An interface built on a protein surface where acidic and greasy side chains lie side by side has to solve two chemical problems at once: carboxylates are costly to strip of water, and nonpolar groups gain little unless they are covered. The site considered here, a stretch of helices and loops on a TtsA-like glycoside hydrolase family 108 domain-containing protein, was such a surface, and the binder was a nanobody (VHH). All complexes were computer models, and the binding outcomes drawn from them were predictions, not measurements.

Target sequence: MAYFGDAFKKLSIKEGGYVNDKDDAGGETYRGISRKYNPTWQGWTMIDSYKKHYIVGSKEFKSKLDNDVQLQKLVWEKYKIDYWDVFELDDFNSQRVAEQLFDTNVNCGQVAAIKMAQRVLGLKETGRWNLDLLNKLIEIKD

Starting nanobody: DVQLQASGGGSVQAGGSLRLSCVASQNSSRIKSAGWYRQVPGSQRERVALIVKKNKSLAGSVEGRFTISRDNAKNSIYLQMNNLKPEDSAVYYCRARGGESYWGQGTQVTVSS

Predicted complex (target, then binder):
């Protein structure tokens, strides 16, 4: 069984907090989660509440966000659902393989992660996910 | 906490159809991943169908015969099983994930020759 918490710790070391660069196409983001691509994410409701009481972008504003336990849980859940659960990584026998798929999915995209998995198994790199591929990946041991 | 109730199993002749239902008790908006598993006595549970967000996946042995779907308004996940074969006989379990993982109690499917 693979553990998301261990994979997320390794990933989140590299993620910044609140950013809203007006010159960046990504726009407003929190820990790598953009409002543009995630407009209904509940974390934005919490962040917007803080905007009523703190100067947006100030050190105090960023500190309040980073120390909000509920906001951090929402970030954790967002990454697990979008990048981990799509591959059923909890069920993997190899933590290393699960972490590689997760990291590649986050940094390079889902198709790249699928092709990497297919290459490890000596399969044609179609980039298409199915349960037969999943069942083969789960059986990999460290 | 989410409780899952699976139903719709039964006995059918080969070539027949069944529709399994899995109803979540509450908080279905947090459920992002759901699926169906099956188990024969003495064997491990095998994955039959998975739905993650909008993506649907099937085991190769049931591809073209089974369809998974989800109805968020009814907090329900369905498995439509067509052209059933004796090797499809098993107890079918639904599973849901949204941070935690939840299992239904299972429903028996028996396909006779």
């Amino acid at each position: 069984m693979a553990y998301f918490g261990d994979a997320f710790k390794k990933l989140s070391i590299k993620e910044g907090g609140y950013v809203n660069d007006k010159d960046d196409a990504g726009g407003e983001t929190y820990r790598g989660i953009s409002r543009k691509y995630n407009p209904t994410w509940q974390g934005w409701t919490m962040i917007d509440s803080y905007k009523k009481h703190y100067i947006v972008g100030s050190k105090e504003f960023k500190s309040k966000l980073d120390n909000d336990v509920q906001l951090q849980k929402l970030v954790w859940e967002k990454y697990k659902i979008d990048y981990w659960d799509v591959f059923e990584l909890d069920d993997f026998n190899s933590q290393r393989v699960a972490e590689q798929l997760f990291d590649t999915n986050v940094n390079c995209g889902q198709v790249a992660a699928i092709k990497m998995a297919q290459r490890v198994l000596g399969l044609k790199e179609t980039g298409r996910w199915n349960l037969d591929l999943l069942n083969k990946l789960i059986e990999i041991k460290d | 906490d989410v409780q899952l109730q699976a139903s719709g199993g039964g006995s059918v002749q080969a070539g027949g159809s069944l529709r399994l239902s899995c109803v979540a008790s509450q908080n279905s908006s947090r459920i992002k991943s759901a699926g169906w598993y099956r188990q024969v006595p003495g064997s491990q549970r095998e994955r039959v169908a998975l739905i993650v967000k909008k993506n649907k996946s099937l085991a190769g042995s049931v591809e073209g015969r089974f369809t998974i779907s989800r109805d968020n308004a009814k907090n329900s996940i369905y498995l439509q099983m067509n052209n059933l074969k004796p090797e499809d006989s098993a107890v079918y379990y639904c599973r849901a994930r949204g941070g935690e993982s939840y299992w239904g109690q299972g429903t028996q499917v028996t396909v006779s020759s």

Residues were numbered sequentially along each chain, without an antibody numbering scheme. Each step mutated the working design, meaning the best design up to that point.

The first step changed N to T at position 55, S to M at position 57 and L to V at position 58, all in CDR2. The starting nanobody could not be placed reliably on the target, so the old residues had no assignable contacts. Predicted affinity went up, and the variant became the working design. M57 lay against target W129 and N130, V58 grazed target L131, and T55 made no lasting contact. A flexible, nonpolar methionine plausibly suited the tryptophan surface, although its contribution was not isolated.

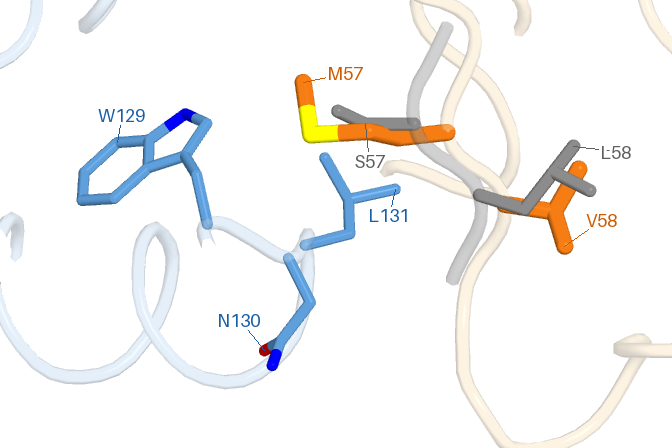
S to M at position 57 and L to V at position 58 beside target W129, N130 and L131, with old side chains in gray, new ones in orange and target residues in blue. Each close-up shows one of several predicted models, with close polar atoms joined by dashes; the discussion ignores those that don't recur across predictions.

Step 2 combined K to Y at position 53, V to I at position 58 and R to Y at position 95. K53 had rested on target I81 and formed a salt bridge with D82, V58 had brushed L131, and R95, in CDR3, had paired with D91. Against the target, the combination made for a worse predicted binder and was set aside. Its model gave no dependable placement. Removing positive charges from target carboxylates was a likely cause, but no single mutation could be blamed.

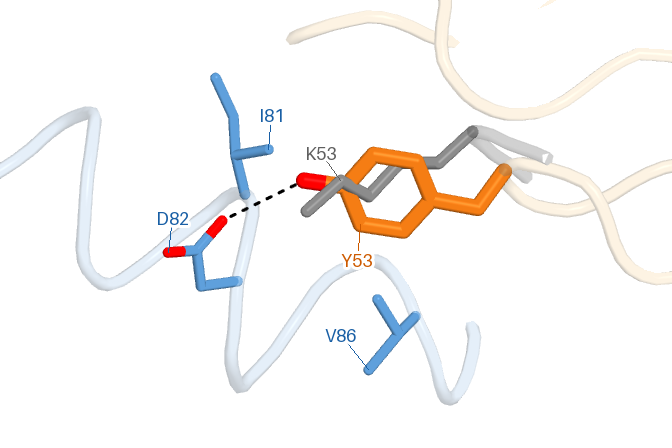
K to Y at position 53, with target I81, D82 and V86.

Step 3 changed K to R at position 32 in CDR1, where the lysine had leaned on target I81. The model estimated that this boosted binding, and the mutation was kept. R32 touched the same isoleucine, so the contacts did not explain the gain. The broader guanidinium group may have better suited the acidic surroundings.

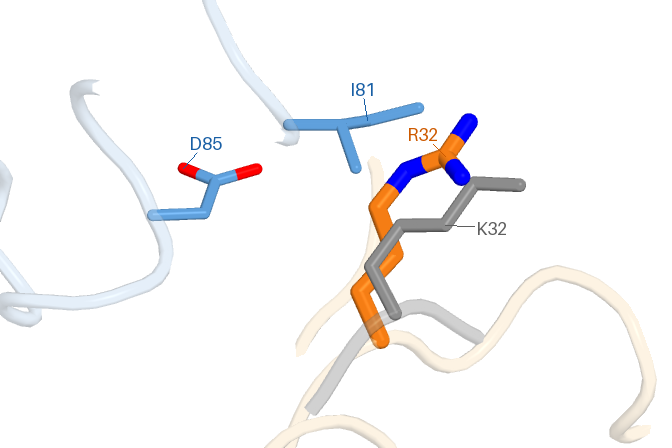
K to R at position 32, with target I81 and D85.

Step 4 changed that arginine, still resting on I81, from R to L at position 32. In terms of predicted binding, this was a step backward, and R32 stayed. L32 touched target I81 and D85, while binder V52 shifted from E88 to V86. Leucine thus preserved the nonpolar contact but put an uncharged group beside an aspartate, suggesting that positive charge mattered here.

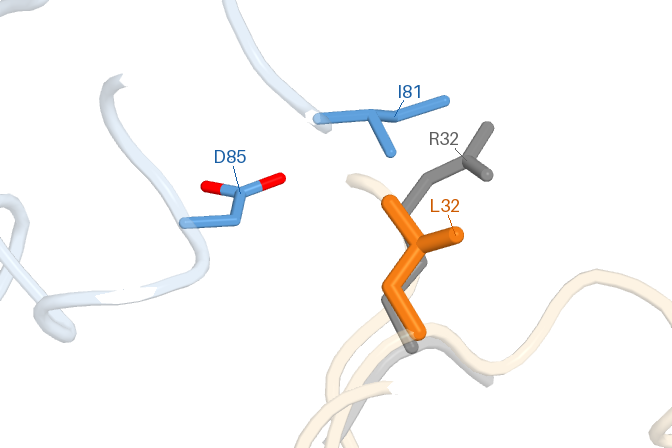
R to L at position 32, with target I81 and D85.

Step 5 introduced L to V at position 50, V to P at position 52 and R to K at position 95. In CDR2, L50 had sat against target E88 and L131, and V52 against E88, while R95 had bridged to D91. Predicted affinity fell sharply, and the variant was discarded. No reliable complex emerged. The shorter valine, the backbone constraint of proline and the shorter reach of lysine could each have contributed.

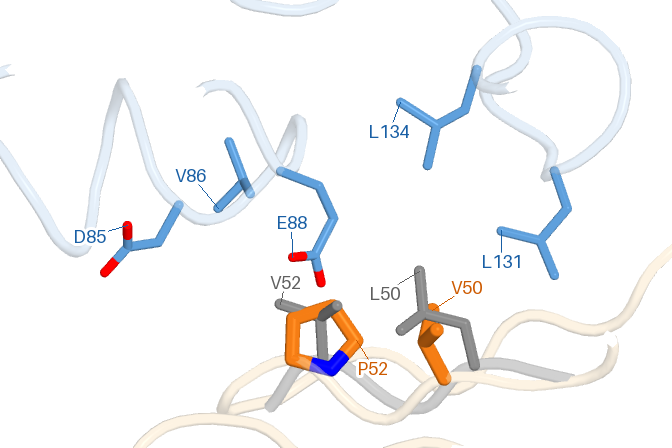
L to V at position 50 and V to P at position 52, with target D85, V86, E88, L131 and L134.

Step 6 changed only L to P at position 50, replacing the leucine that contacted target E88 and L131. This made for a much worse predicted binder and was not retained. The nanobody no longer had a well-defined position on the target. Proline lacks both the reach of leucine and a backbone NH, so it may have emptied the contact and distorted the strand.

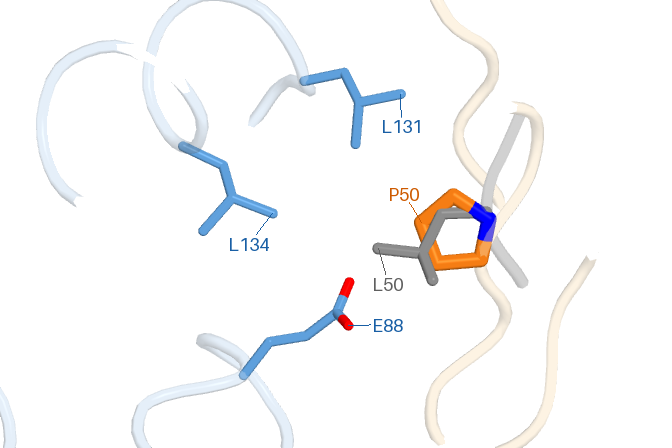
L to P at position 50, with target E88, L131 and L134.

Step 7 changed L to R at position 50, at the same contact with E88 and L131. The model estimated that this greatly diminished binding, and leucine remained. The binding mode was again uncertain. Although arginine could in principle pair with E88, the position probably required a compact nonpolar group against L131.

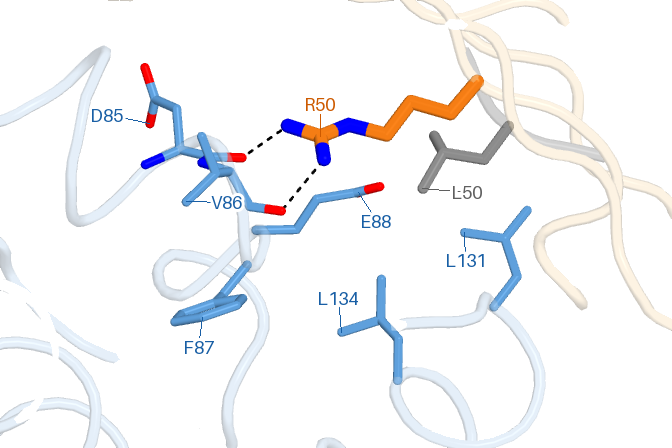
L to R at position 50, with target D85, V86, F87, E88, L131 and L134.

Step 8 changed V to K at position 52, where valine had lain against target E88. For predicted binding, this was a setback relative to the working design, and it was dropped. K52 formed a salt bridge with E88 and a hydrogen bond to the D85 backbone. However, binder S33 lost its hydrogen bond to E88, and framework residue R47 lost its contact with target L134 and switched to a backbone hydrogen bond with N135. The new ion pair apparently did not repay the disturbance to its neighbors.

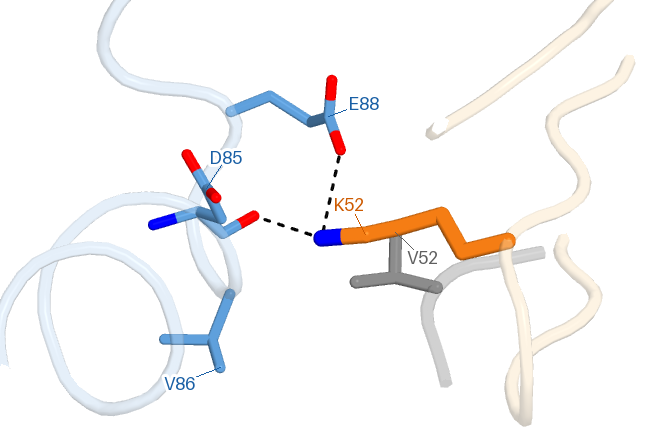
V to K at position 52, with target D85, V86 and E88.

Step 9 combined R to K at position 32, L to A at position 50 and V to T at position 58. The old residues had touched target I81, E88 with L131, and the edge of L131, respectively. Predicted affinity dropped steeply, and none of the mutations was kept. The complex could not be modeled with confidence. Because K32 had earlier been compatible with a defined complex, truncation of L50 was the stronger suspect, though it was not tested alone.

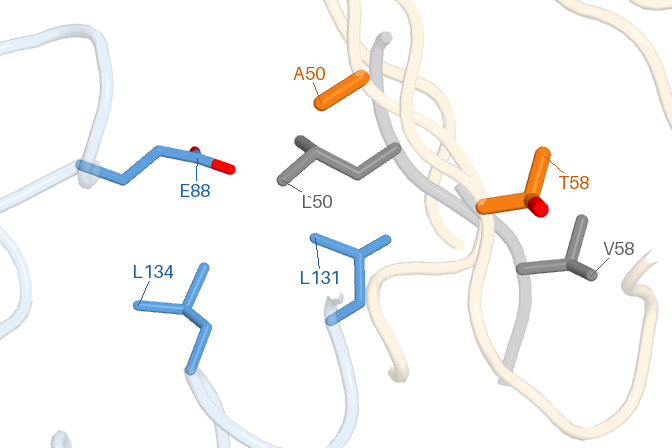
L to A at position 50 and V to T at position 58, with target E88, L131 and L134.

Step 10 changed S to E at position 33 in CDR1, where serine had hydrogen-bonded to target E88. This gave a far poorer predicted binder, and S33 was retained. No convincing placement was found. A small hydroxyl donor had given way to a larger carboxylate, which probably crowded the site and repelled E88 and nearby D85.

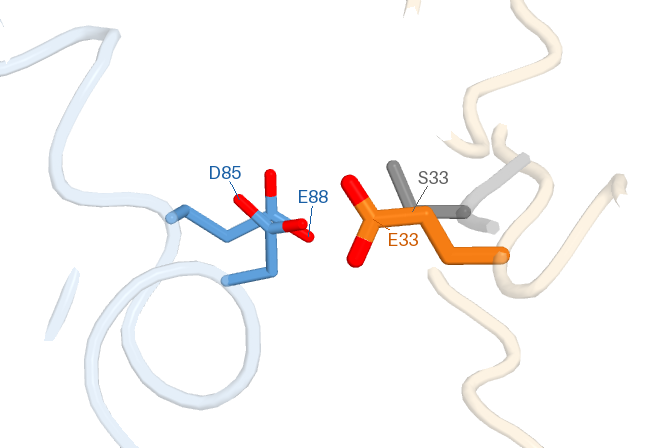
S to E at position 33, with target D85 and E88.

Step 11 changed K to F at position 56, a CDR2 residue without a persistent target contact. By the model's estimate, binding improved, and F56 entered the working design. The phenylalanine also stayed clear of the target, but binder R32 gained contact with D85, and V52 with V86. The benefit may have been indirect, arising from how the loop settled.

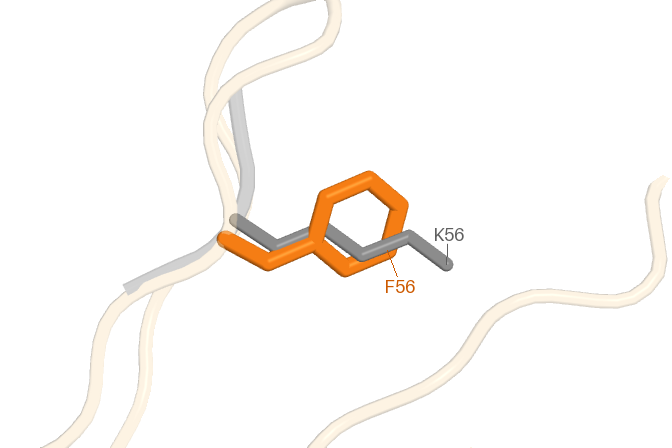
K to F at position 56, with no target residue close enough to be drawn.

Step 12 changed R to I at position 30 in CDR1, where arginine had no regular partner on the target. In predicted binding, this was neither a clear gain nor a clear loss, and the working design kept R30. I30 likewise made no stable contact, although binder K53 picked up one with target I81. Charge at this peripheral position seemed to matter little.

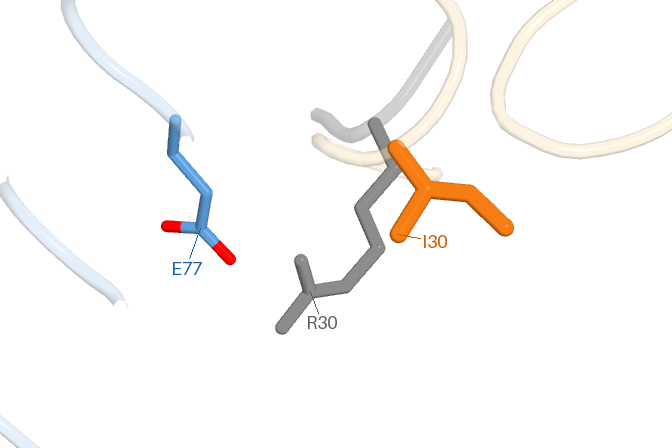
R to I at position 30, with target E77.

Step 13 changed L to E at position 50, the residue seated against target E88 and L131. Predicted affinity went down markedly, and the mutation was rejected. E50 held those contacts but brought its negative charge close to that of E88, while binder R47 gained a salt bridge with E88 and lost its hydrogen bond to N135. Repulsion probably compounded the loss of the nonpolar leucine.

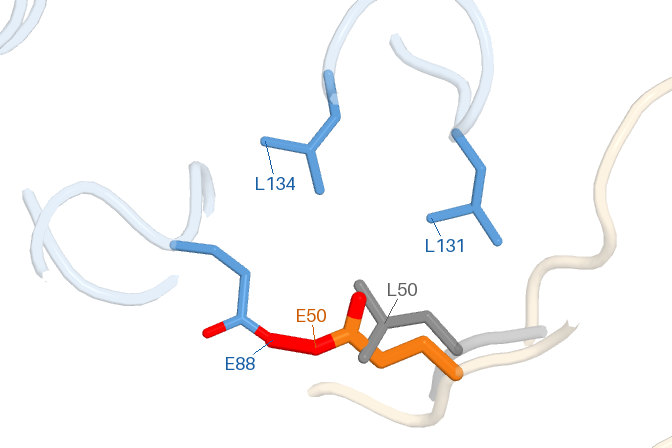
L to E at position 50, with target E88, L131 and L134.

Step 14 combined S to I at position 33, L to V at position 50 and V to I at position 52. S33 had hydrogen-bonded to target E88, L50 had contacted E88 and L131, and V52 had contacted V86 and E88. Together these made for a much weaker predicted binder and were not carried forward. I33 lay against D85 with no hydrogen bond to E88, V50 kept leucine's partners, and I52 only skimmed D85 and V86. Binder R32 lost D85, and R47 paired with E88. The lost hydroxyl and altered packing were plausible causes that could not be separated.

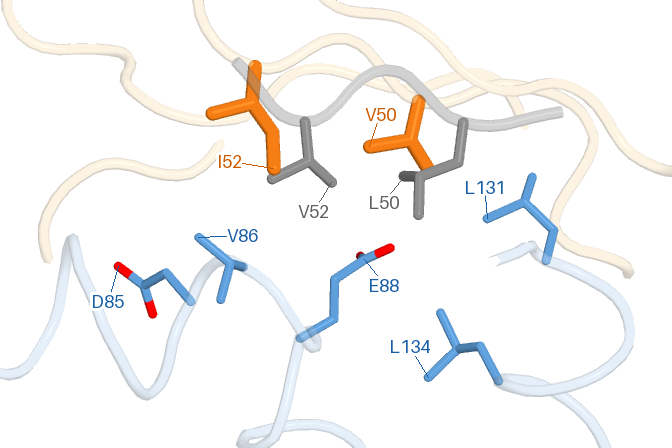
L to V at position 50 and V to I at position 52, with target D85, V86, E88, L131 and L134.

Step 15 changed S to V at position 101, a CDR3 residue that had not consistently reached the target. The model estimated that this strengthened binding, and it was adopted. V101 made no stable contact either, and binder R47 lost its hydrogen bond to N135, so the contacts offered no explanation.

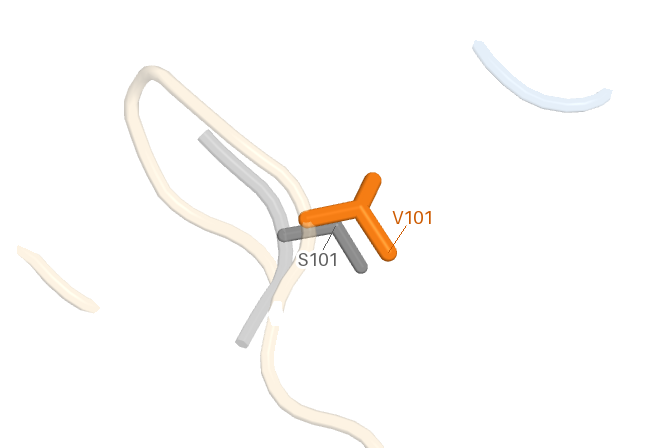
S to V at position 101, with no target residue close enough to be drawn.

This variant was the best overall, with far better predicted binding than the start and a confidently modeled interface. It carried R32, T55, F56, M57, V58 and V101 as its new residues.

Final nanobody: DVQLQASGGGSVQAGGSLRLSCVASQNSSRIRSAGWYRQVPGSQRERVALIVKKTFMVAGSVEGRFTISRDNAKNSIYLQMNNLKPEDSAVYYCRARGGEVYWGQGTQVTVSS

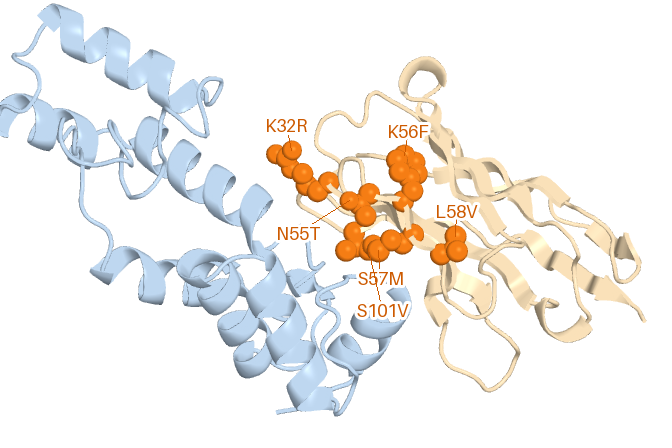
The whole final complex, with the target in pale blue, the binder in pale orange and side chains that differ from the start as orange spheres.

Taken together, the predictions favored a binder that met the target's carboxylates with arginines and covered the adjacent nonpolar patch. In the final model, binder R47 paired with target E88 and D91 and touched L131, R95 paired with D91, and R97 paired with D85, E88 and D90 despite lying near the like-charged K80. These roles rested mainly on the structure, since R47 and R97 were never mutated and R95 only in combinations. Binder M57 covered target W129, N130 and L131, and the backbone of G60 hydrogen-bonded to D132.

The clearest predicted preferences were for leucine at position 50 against E88 and L131, a small hydrogen-bond donor at 33 facing E88, a compact valine at 52, and arginine over lysine or leucine at 32 beside I81. Positions 56 and 101 offered computed gains from hydrophobic residues without direct contact. The models argued against acidic residues near E88, against proline at 50, and against adding positive charge at 50 or 52, where close nonpolar packing appeared to be worth more than another salt bridge.